A protein surface that mixes charged side chains with exposed hydrocarbon asks two things of a binder: to cover the greasy parts, and to offer polar partners to any charges it takes away from water. The site studied here, on the iron donor protein CyaY from Candidatus Lambdaproteobacteria, posed that problem for a nanobody of 114 residues. All structures and binding effects described below, however believable, were computed rather than measured.

Target sequence: MFAAGLIQDYFLRLDKRIYPASGLVAKAKIRGIPLEPADFVRLTKEVYDRIFDAFEDYDPDLVEAFESSDNVRITFSSGTVFVINRQRPLSQLWLATKKQGLHFNYDPDQDLWVADKTGEEFFKVLAREITQTLGQPFNF

Starting nanobody: QVQLVESGGGLVQAEGSLRLSCLVSGDGFSTGRLGWYRQAPGKQREFVARIIFGDLKFYADSVRGRFTISKDNSKKTLYLQMGSLQPEDTAVYYCRLRKSGVYWGQGTQVTVSS

Folding the sequences together gives this model.
Amino acid sequence: MFAAGLIQDYFLRLDKRIYPASGLVAKAKIRGIPLEPADFVRLTKEVYDRIFDAFEDYDPDLVEAFESSDNVRITFSSGTVFVINRQRPLSQLWLATKKQGLHFNYDPDQDLWVADKTGEEFFKVLAREITQTLGQPFNF
Amino acid sequence: QVQLVESGGGLVQAEGSLRLSCLVSGDGFSTGRLGWYRQAPGKQREFVARIIFGDLKFYADSVRGRFTISKDNSKKTLYLQMGSLQPEDTAVYYCRLRKSGVYWGQGTQVTVSS
Repeated sequence: MFAAGLIQDYFLRLDKRIYPASGLVAKAKIRGIPLEPADFVRLTKEVYDRIFDAFEDYDPDLVEAFESSDNVRITFSSGTVFVINRQRPLSQLWLATKKQGLHFNYDPDQDLWVADKTGEEFFKVLAREITQTLGQPFNF
Repeated sequence: QVQLVESGGGLVQAEGSLRLSCLVSGDGFSTGRLGWYRQAPGKQREFVARIIFGDLKFYADSVRGRFTISKDNSKKTLYLQMGSLQPEDTAVYYCRLRKSGVYWGQGTQVTVSS
């Protein structure tokens, strides 16, 4: 069971790695850094490429990824669709699944895209959502 | 097999400068993500700097403006130019390469005396 206090404890431990731990001000590292538009595109292209690479060996009648403009759509045989989207003005990746919409910032300290509300890594979240929707294990 | 070997550490006075080198043998220097981390005694390893795509550089707040990361593809060497060194910069400095996996060097000691 996730509670707000447990999520906050996780981010406080991350702050000890990046910011000095103190009882006064320890900000959770869930905010984004400014990225030049070209850098944002290059960083997010690696994310898109990894998504497409992961689907190369899957039966397209079960699940398929398709890129259009700034979006990646993952379509399941059940009719469910996930959308990954570049939000260029915010330098964010957005993920919409059947259950939720999440916003991800690039964290250069970890070299990862992390959810701005939870700090959870993008590919962990996406793999979990795909696994649940397929009913079988999926990994990147 | 990928190996990373740091060098260039040593004892330096405060406000001094030092240049660290990391020689990468094996695959992944040109295409991997390269960075520097450091670990002071009794502390967790912390991020210092990263270079991506050969030109996109990130720095920890504590070193921005004082340290510069760079690389030389022909020598397969990653550099960290450290200026305005302070005693708080004393640590073992590690080179890191990420591609399909994560690789670390064994580290080089930097000691800044007041």

Residues are numbered sequentially along each chain, not by an antibody scheme. On the target, the site comprised helical Asp39, Arg42, Leu43 and Glu46, strand residues Tyr106 and Asp111, and loop residues Ile33, Leu35, Pro108, Asp109 and Gln110. The nanobody met it with Arg33 in CDR1, with Arg50, Phe53, Asp55, Leu56 and Phe58 in CDR2, and with framework residues Tyr37 and Phe47. In each round, a script made one mutation in the reference, meaning the best design so far, initially the starting nanobody.

Round 1 tested R33N, which was a poorer predicted binder. The nanobody's Arg33 had formed salt bridges with the target's Glu46 and Asp111 and rested against Asp111. In a shifted pose, Asn33 kept only a hydrogen bond to Asp111. The short amide probably could not serve both carboxylates.

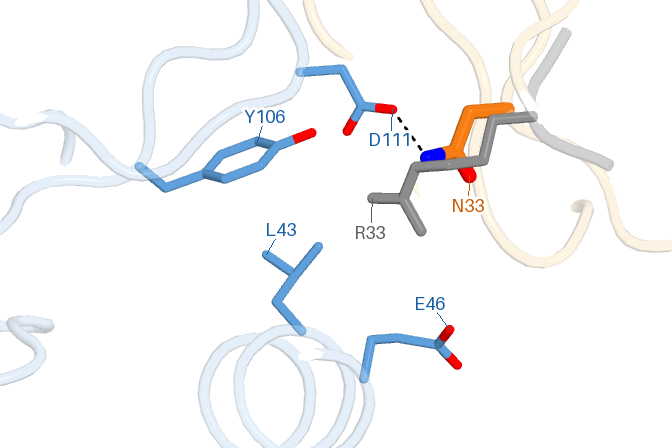
R33N beside target Leu43, Glu46, Tyr106 and Asp111, with the old side chain gray, the new one orange and target residues blue. These views use one predicted model apiece and draw its polar contacts as dashes; a bond that most other predictions lack is treated as absent in the text.

In round 2, D55T caused a large predicted loss. Asp55 in the binder had paired with the target's Arg42, and with threonine there, no reliable complex emerged. A neutral hydroxyl cannot replace a carboxylate in a salt bridge, which suggested that this charge pair helped to position CDR2.

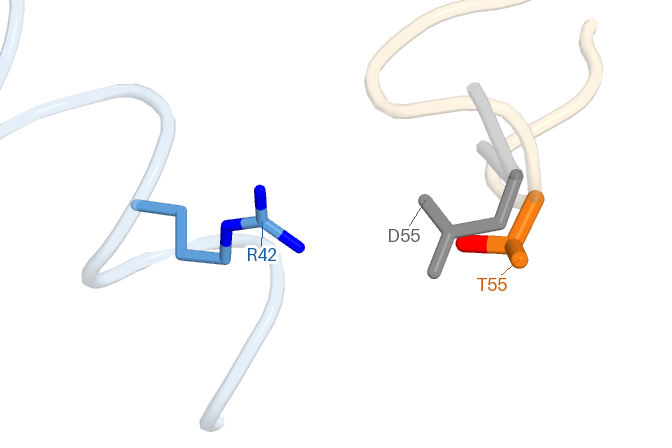
D55T with the target's Arg42.

With F53Q in round 3, predicted affinity decreased sharply. The binder's Phe53 had lain against Arg42, Leu43 and Glu46 on the target helix, whereas the glutamine variant could not be placed with confidence. Even charged residues have hydrocarbon stems, and a flat ring probably covered these, along with the leucine, better than a flexible amide could.

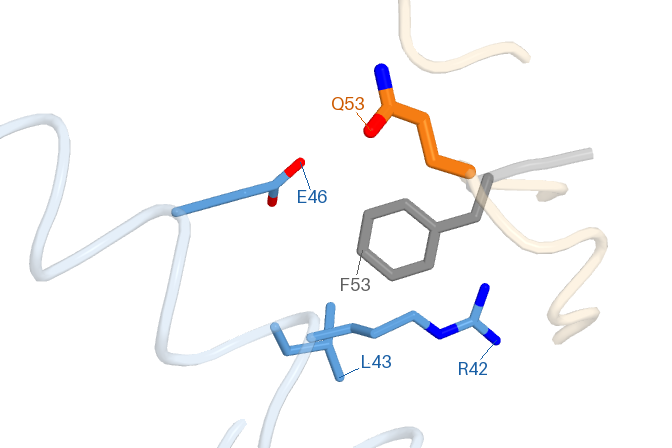
F53Q laid onto the earlier design's pose, with target Arg42, Leu43 and Glu46.

Round 4 introduced R98Q, and predicted affinity increased. This CDR3 position only grazed the target's Asp111, both before and after. The pose shifted, and the binder's Tyr37 lost its hydrogen bond to the backbone of target Asp109. These contacts did not explain the gain. The Gln98 variant became the reference.

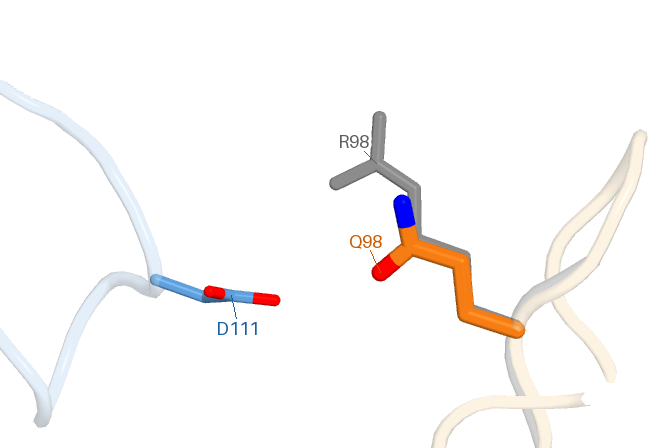
R98Q near target Asp111, with the old binder laid onto the new pose.

R33Y, in round 5, was expected to hurt badly. The salt bridges from binder Arg33 to target Glu46 and Asp111 were no longer possible, and the model found no trustworthy pose. Tyrosine can donate a hydrogen bond, but its long, rigid side chain may have fitted poorly between these acids.

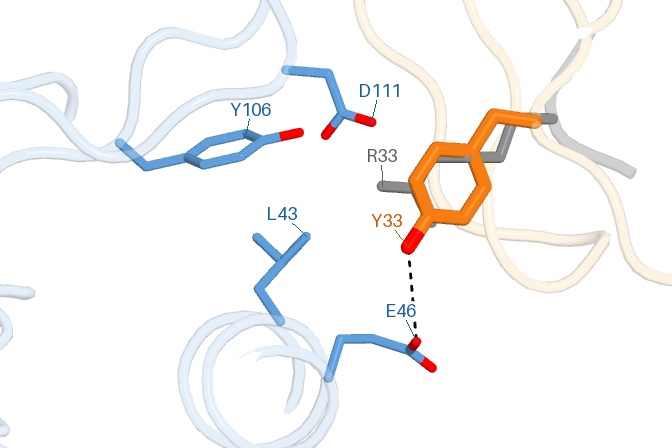
R33Y among target Leu43, Glu46, Tyr106 and Asp111.

Round 6 returned to F53Q, now alongside Gln98, and the variant was far less likely to bind, by the model. Removing the ring from the target's Arg42, Leu43 and Glu46 again left the binding arrangement uncertain. The need for it seemed to hold with either residue at binder position 98.

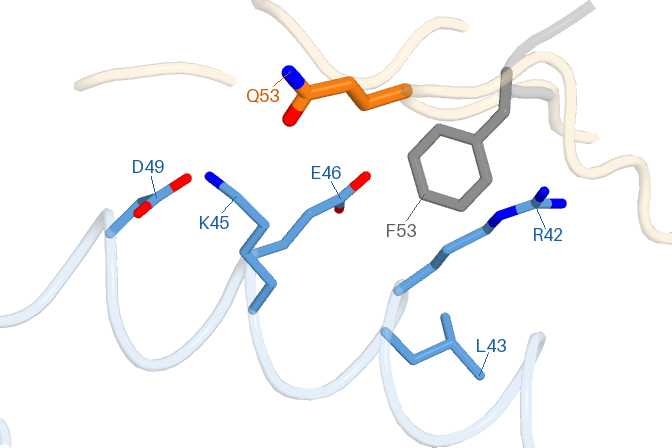
F53Q with target Arg42, Leu43, Lys45, Glu46 and Asp49.

In round 7, Y59F left predicted affinity about the same. Neither Tyr59 nor Phe59 of the binder touched the target consistently, so the missing hydroxyl had no lasting interface bond to give up. Although the pose moved, the reference was unchanged and kept its tyrosine.

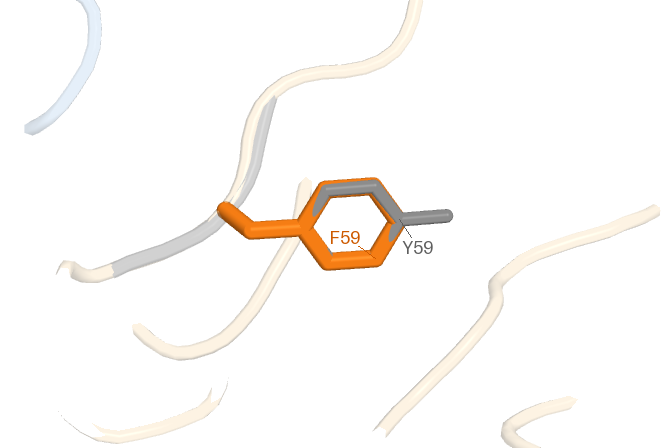
Y59F, with the old binder laid onto the new pose and no target residue close enough to be drawn.

Round 8 brought F53M, a much poorer predicted binder. Met53 still lay against the target's Arg42, Leu43 and Glu46, and its backbone added a hydrogen bond to Arg42. The binder's Arg50 also gained a salt bridge with target Asp111. The contacts alone therefore did not account for the loss. Together with the glutamine results, it suggested that the breadth and rigidity of the phenyl ring mattered beyond simple hydrophobicity.

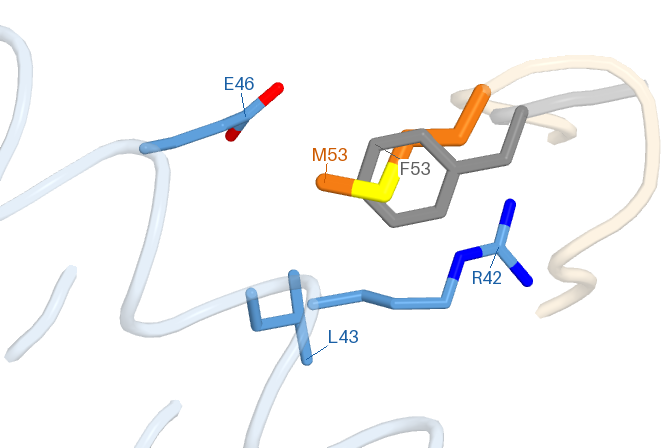
F53M against target Arg42, Leu43 and Glu46.

R50F gave a predicted loss in round 9. The binder's Arg50 had hydrogen-bonded to the target backbone at Pro108 and Asp109 while leaning on Asp111. Phe50 retained only the packing against Asp111, and the pose changed. The ring could not supply those bonds and may have been too bulky to settle against the loop.

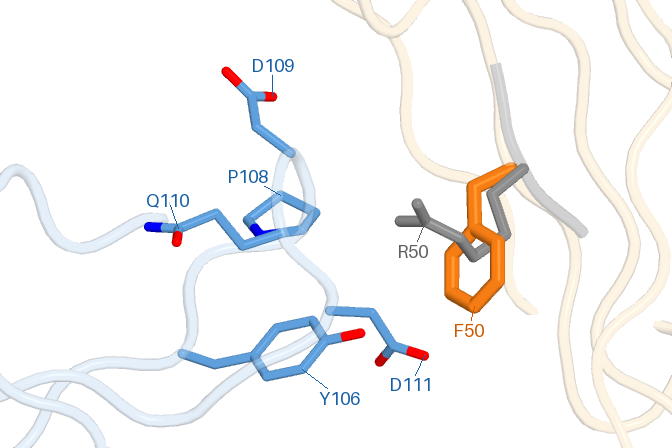
R50F beside target Tyr106, Pro108, Asp109, Gln110 and Asp111.

In round 10, R50V was also expected to hurt. Val50 gave up the arginine's hydrogen bonds and its packing against target Asp111, and merely brushed Pro108. In the altered pose, binder Tyr37 recovered its bond to the backbone of target Asp109, but this did not make up the difference. Valine was probably too short to fill the vacated space.

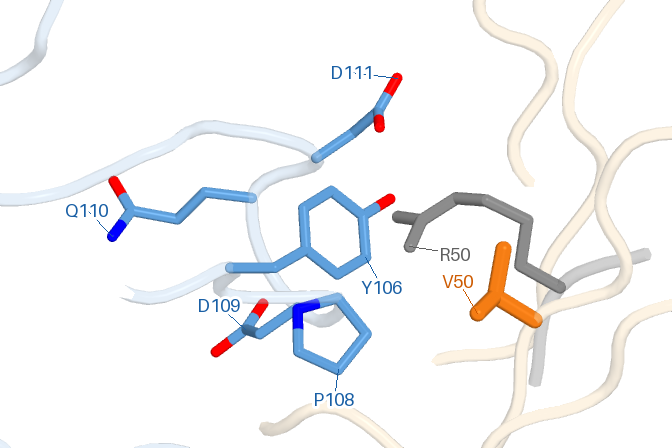
R50V next to target Tyr106, Pro108, Asp109, Gln110 and Asp111.

Round 11 tested L56A, and predicted affinity fell steeply. The binder's Leu56 had nestled against the target's Asp39 and Leu43, and no dependable pose was found with alanine. A lone methyl group presumably left too much of that helical surface uncovered.

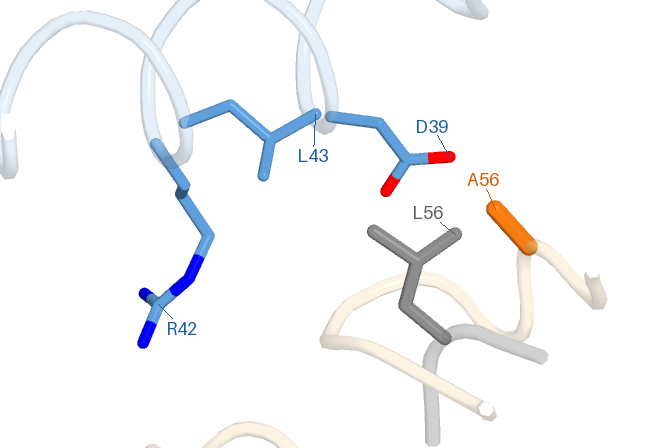
L56A with target Asp39, Arg42 and Leu43.

R33H, in round 12, was a better predicted binder. In place of the arginine's salt bridges, His33 hydrogen-bonded to the target's Glu46 and Asp111 and packed against both. As the pose adjusted, binder Ile52 reached target Leu43, and binder Tyr37 regained its bond to the Asp109 backbone. The binder's Arg50 lost its own bond to that backbone but gained a salt bridge with Asp111.

Set beside asparagine and tyrosine, histidine suggested that position 33 needed the right geometry to engage both acids, more than a full positive charge. The surrounding rearrangements may also have contributed. The new reference carried R33H/R98Q.

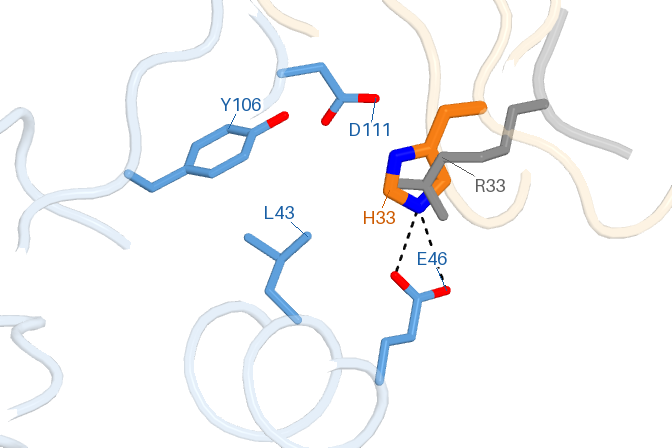
R33H among target Leu43, Glu46, Tyr106 and Asp111.

Round 13 introduced R50L, which yielded a predicted gain. Arg50 had made a hydrogen bond to the backbone of target Pro108 and a salt bridge with Asp111, whereas Leu50 simply packed against both residues. Burying polar groups costs them their water, so a well-fitting hydrocarbon can outperform a charged side chain. Leucine, longer than valine and smaller than phenylalanine, may have offered that fit. Those two had been tested beside Arg33, however, so the binder's His33 might also have made the difference. Leu50 joined the reference.

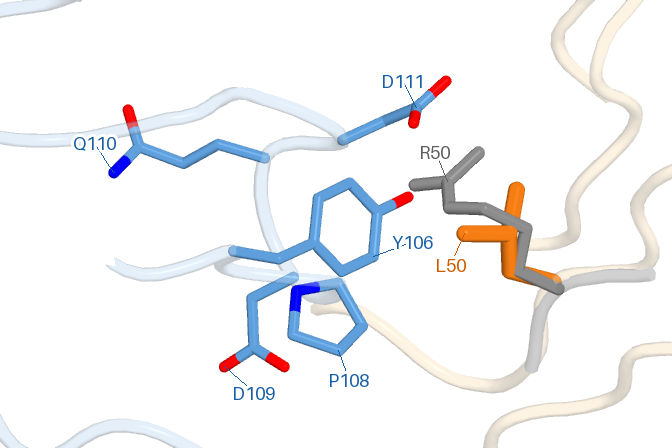
R50L beside target Tyr106, Pro108, Asp109, Gln110 and Asp111.

With L50P in round 14, the nanobody was much less likely to bind, by the model. Leucine's fit against the target's Pro108 and Asp111 gave way to a complex with no convincing pose. Proline has little reach, lacks a backbone NH and restricts the chain, so it may have distorted the strand leading into CDR2.

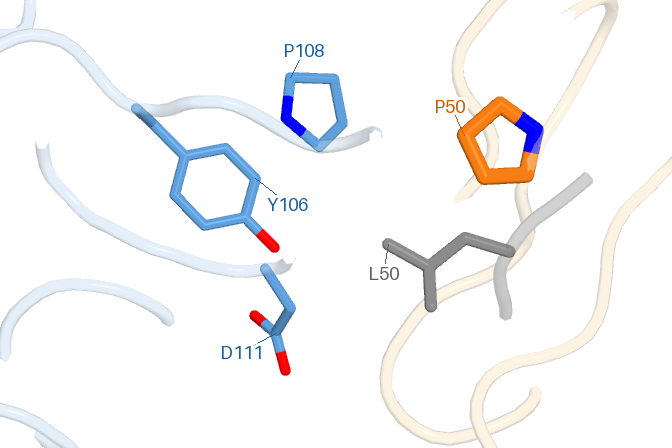
L50P with target Tyr106, Pro108 and Asp111.

In round 15, L56F produced a large predicted loss. Phe56 kept leucine's contacts with the target's Asp39 and Leu43 and extended to Leu35 and Tyr106. Meanwhile, binder Ile52 lost touch with target Leu43, and binder Phe58 with target Tyr106. The larger ring apparently crowded out its neighbors. Since alanine had also fared badly, this position seemed to need a side chain close to leucine in size.

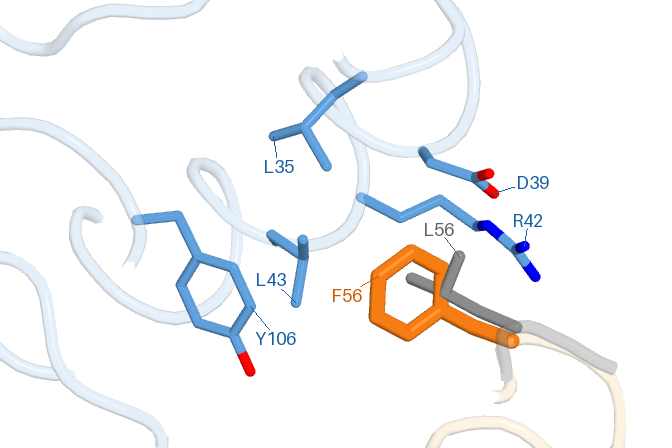
L56F among target Leu35, Asp39, Arg42, Leu43 and Tyr106.

The best design overall was the reference from round 13, R33H/R50L/R98Q, a far better predicted binder than the start, with a confidently modelled interface. In it, Gln98 hydrogen-bonded to both the side chain and the backbone of target Asp111, bonds not seen when that mutation first entered.

Final nanobody: QVQLVESGGGLVQAEGSLRLSCLVSGDGFSTGHLGWYRQAPGKQREFVALIIFGDLKFYADSVRGRFTISKDNSKKTLYLQMGSLQPEDTAVYYCRLQKSGVYWGQGTQVTVSS

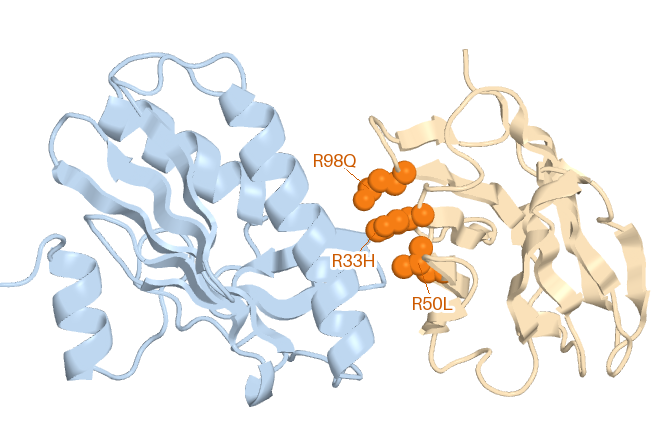
The whole final complex, with the target pale blue, the binder pale orange and side chains that differ from the start as orange spheres.

Taken together, the predictions favored a close-fitting hydrophobic face with a few well-placed polar partners. Against the target helix, they favored a phenyl ring at binder position 53, a carboxylate at 55 for target Arg42, and leucine at 56 to cover target Asp39 and Leu43. Around the target's Glu46 and Asp111, they preferred histidine at 33, reaching both acids, with glutamine at 98 and a medium-sized aliphatic leucine at 50 over target Pro108. The binder's Tyr37, Phe47, Ile52 and Phe58 completed the interface, the last lying on target Ile33, Leu35, Tyr106 and Pro108, but none was itself mutated.

The predictions argued against glutamine or methionine at 53, neutral threonine at 55, a much smaller or larger residue at 56, asparagine or tyrosine at 33, and proline at 50. Valine and phenylalanine at 50 were also disfavored, at least beside Arg33. On this acidic site, the model rewarded fit over positive charge or added contacts: all three retained mutations replaced an arginine.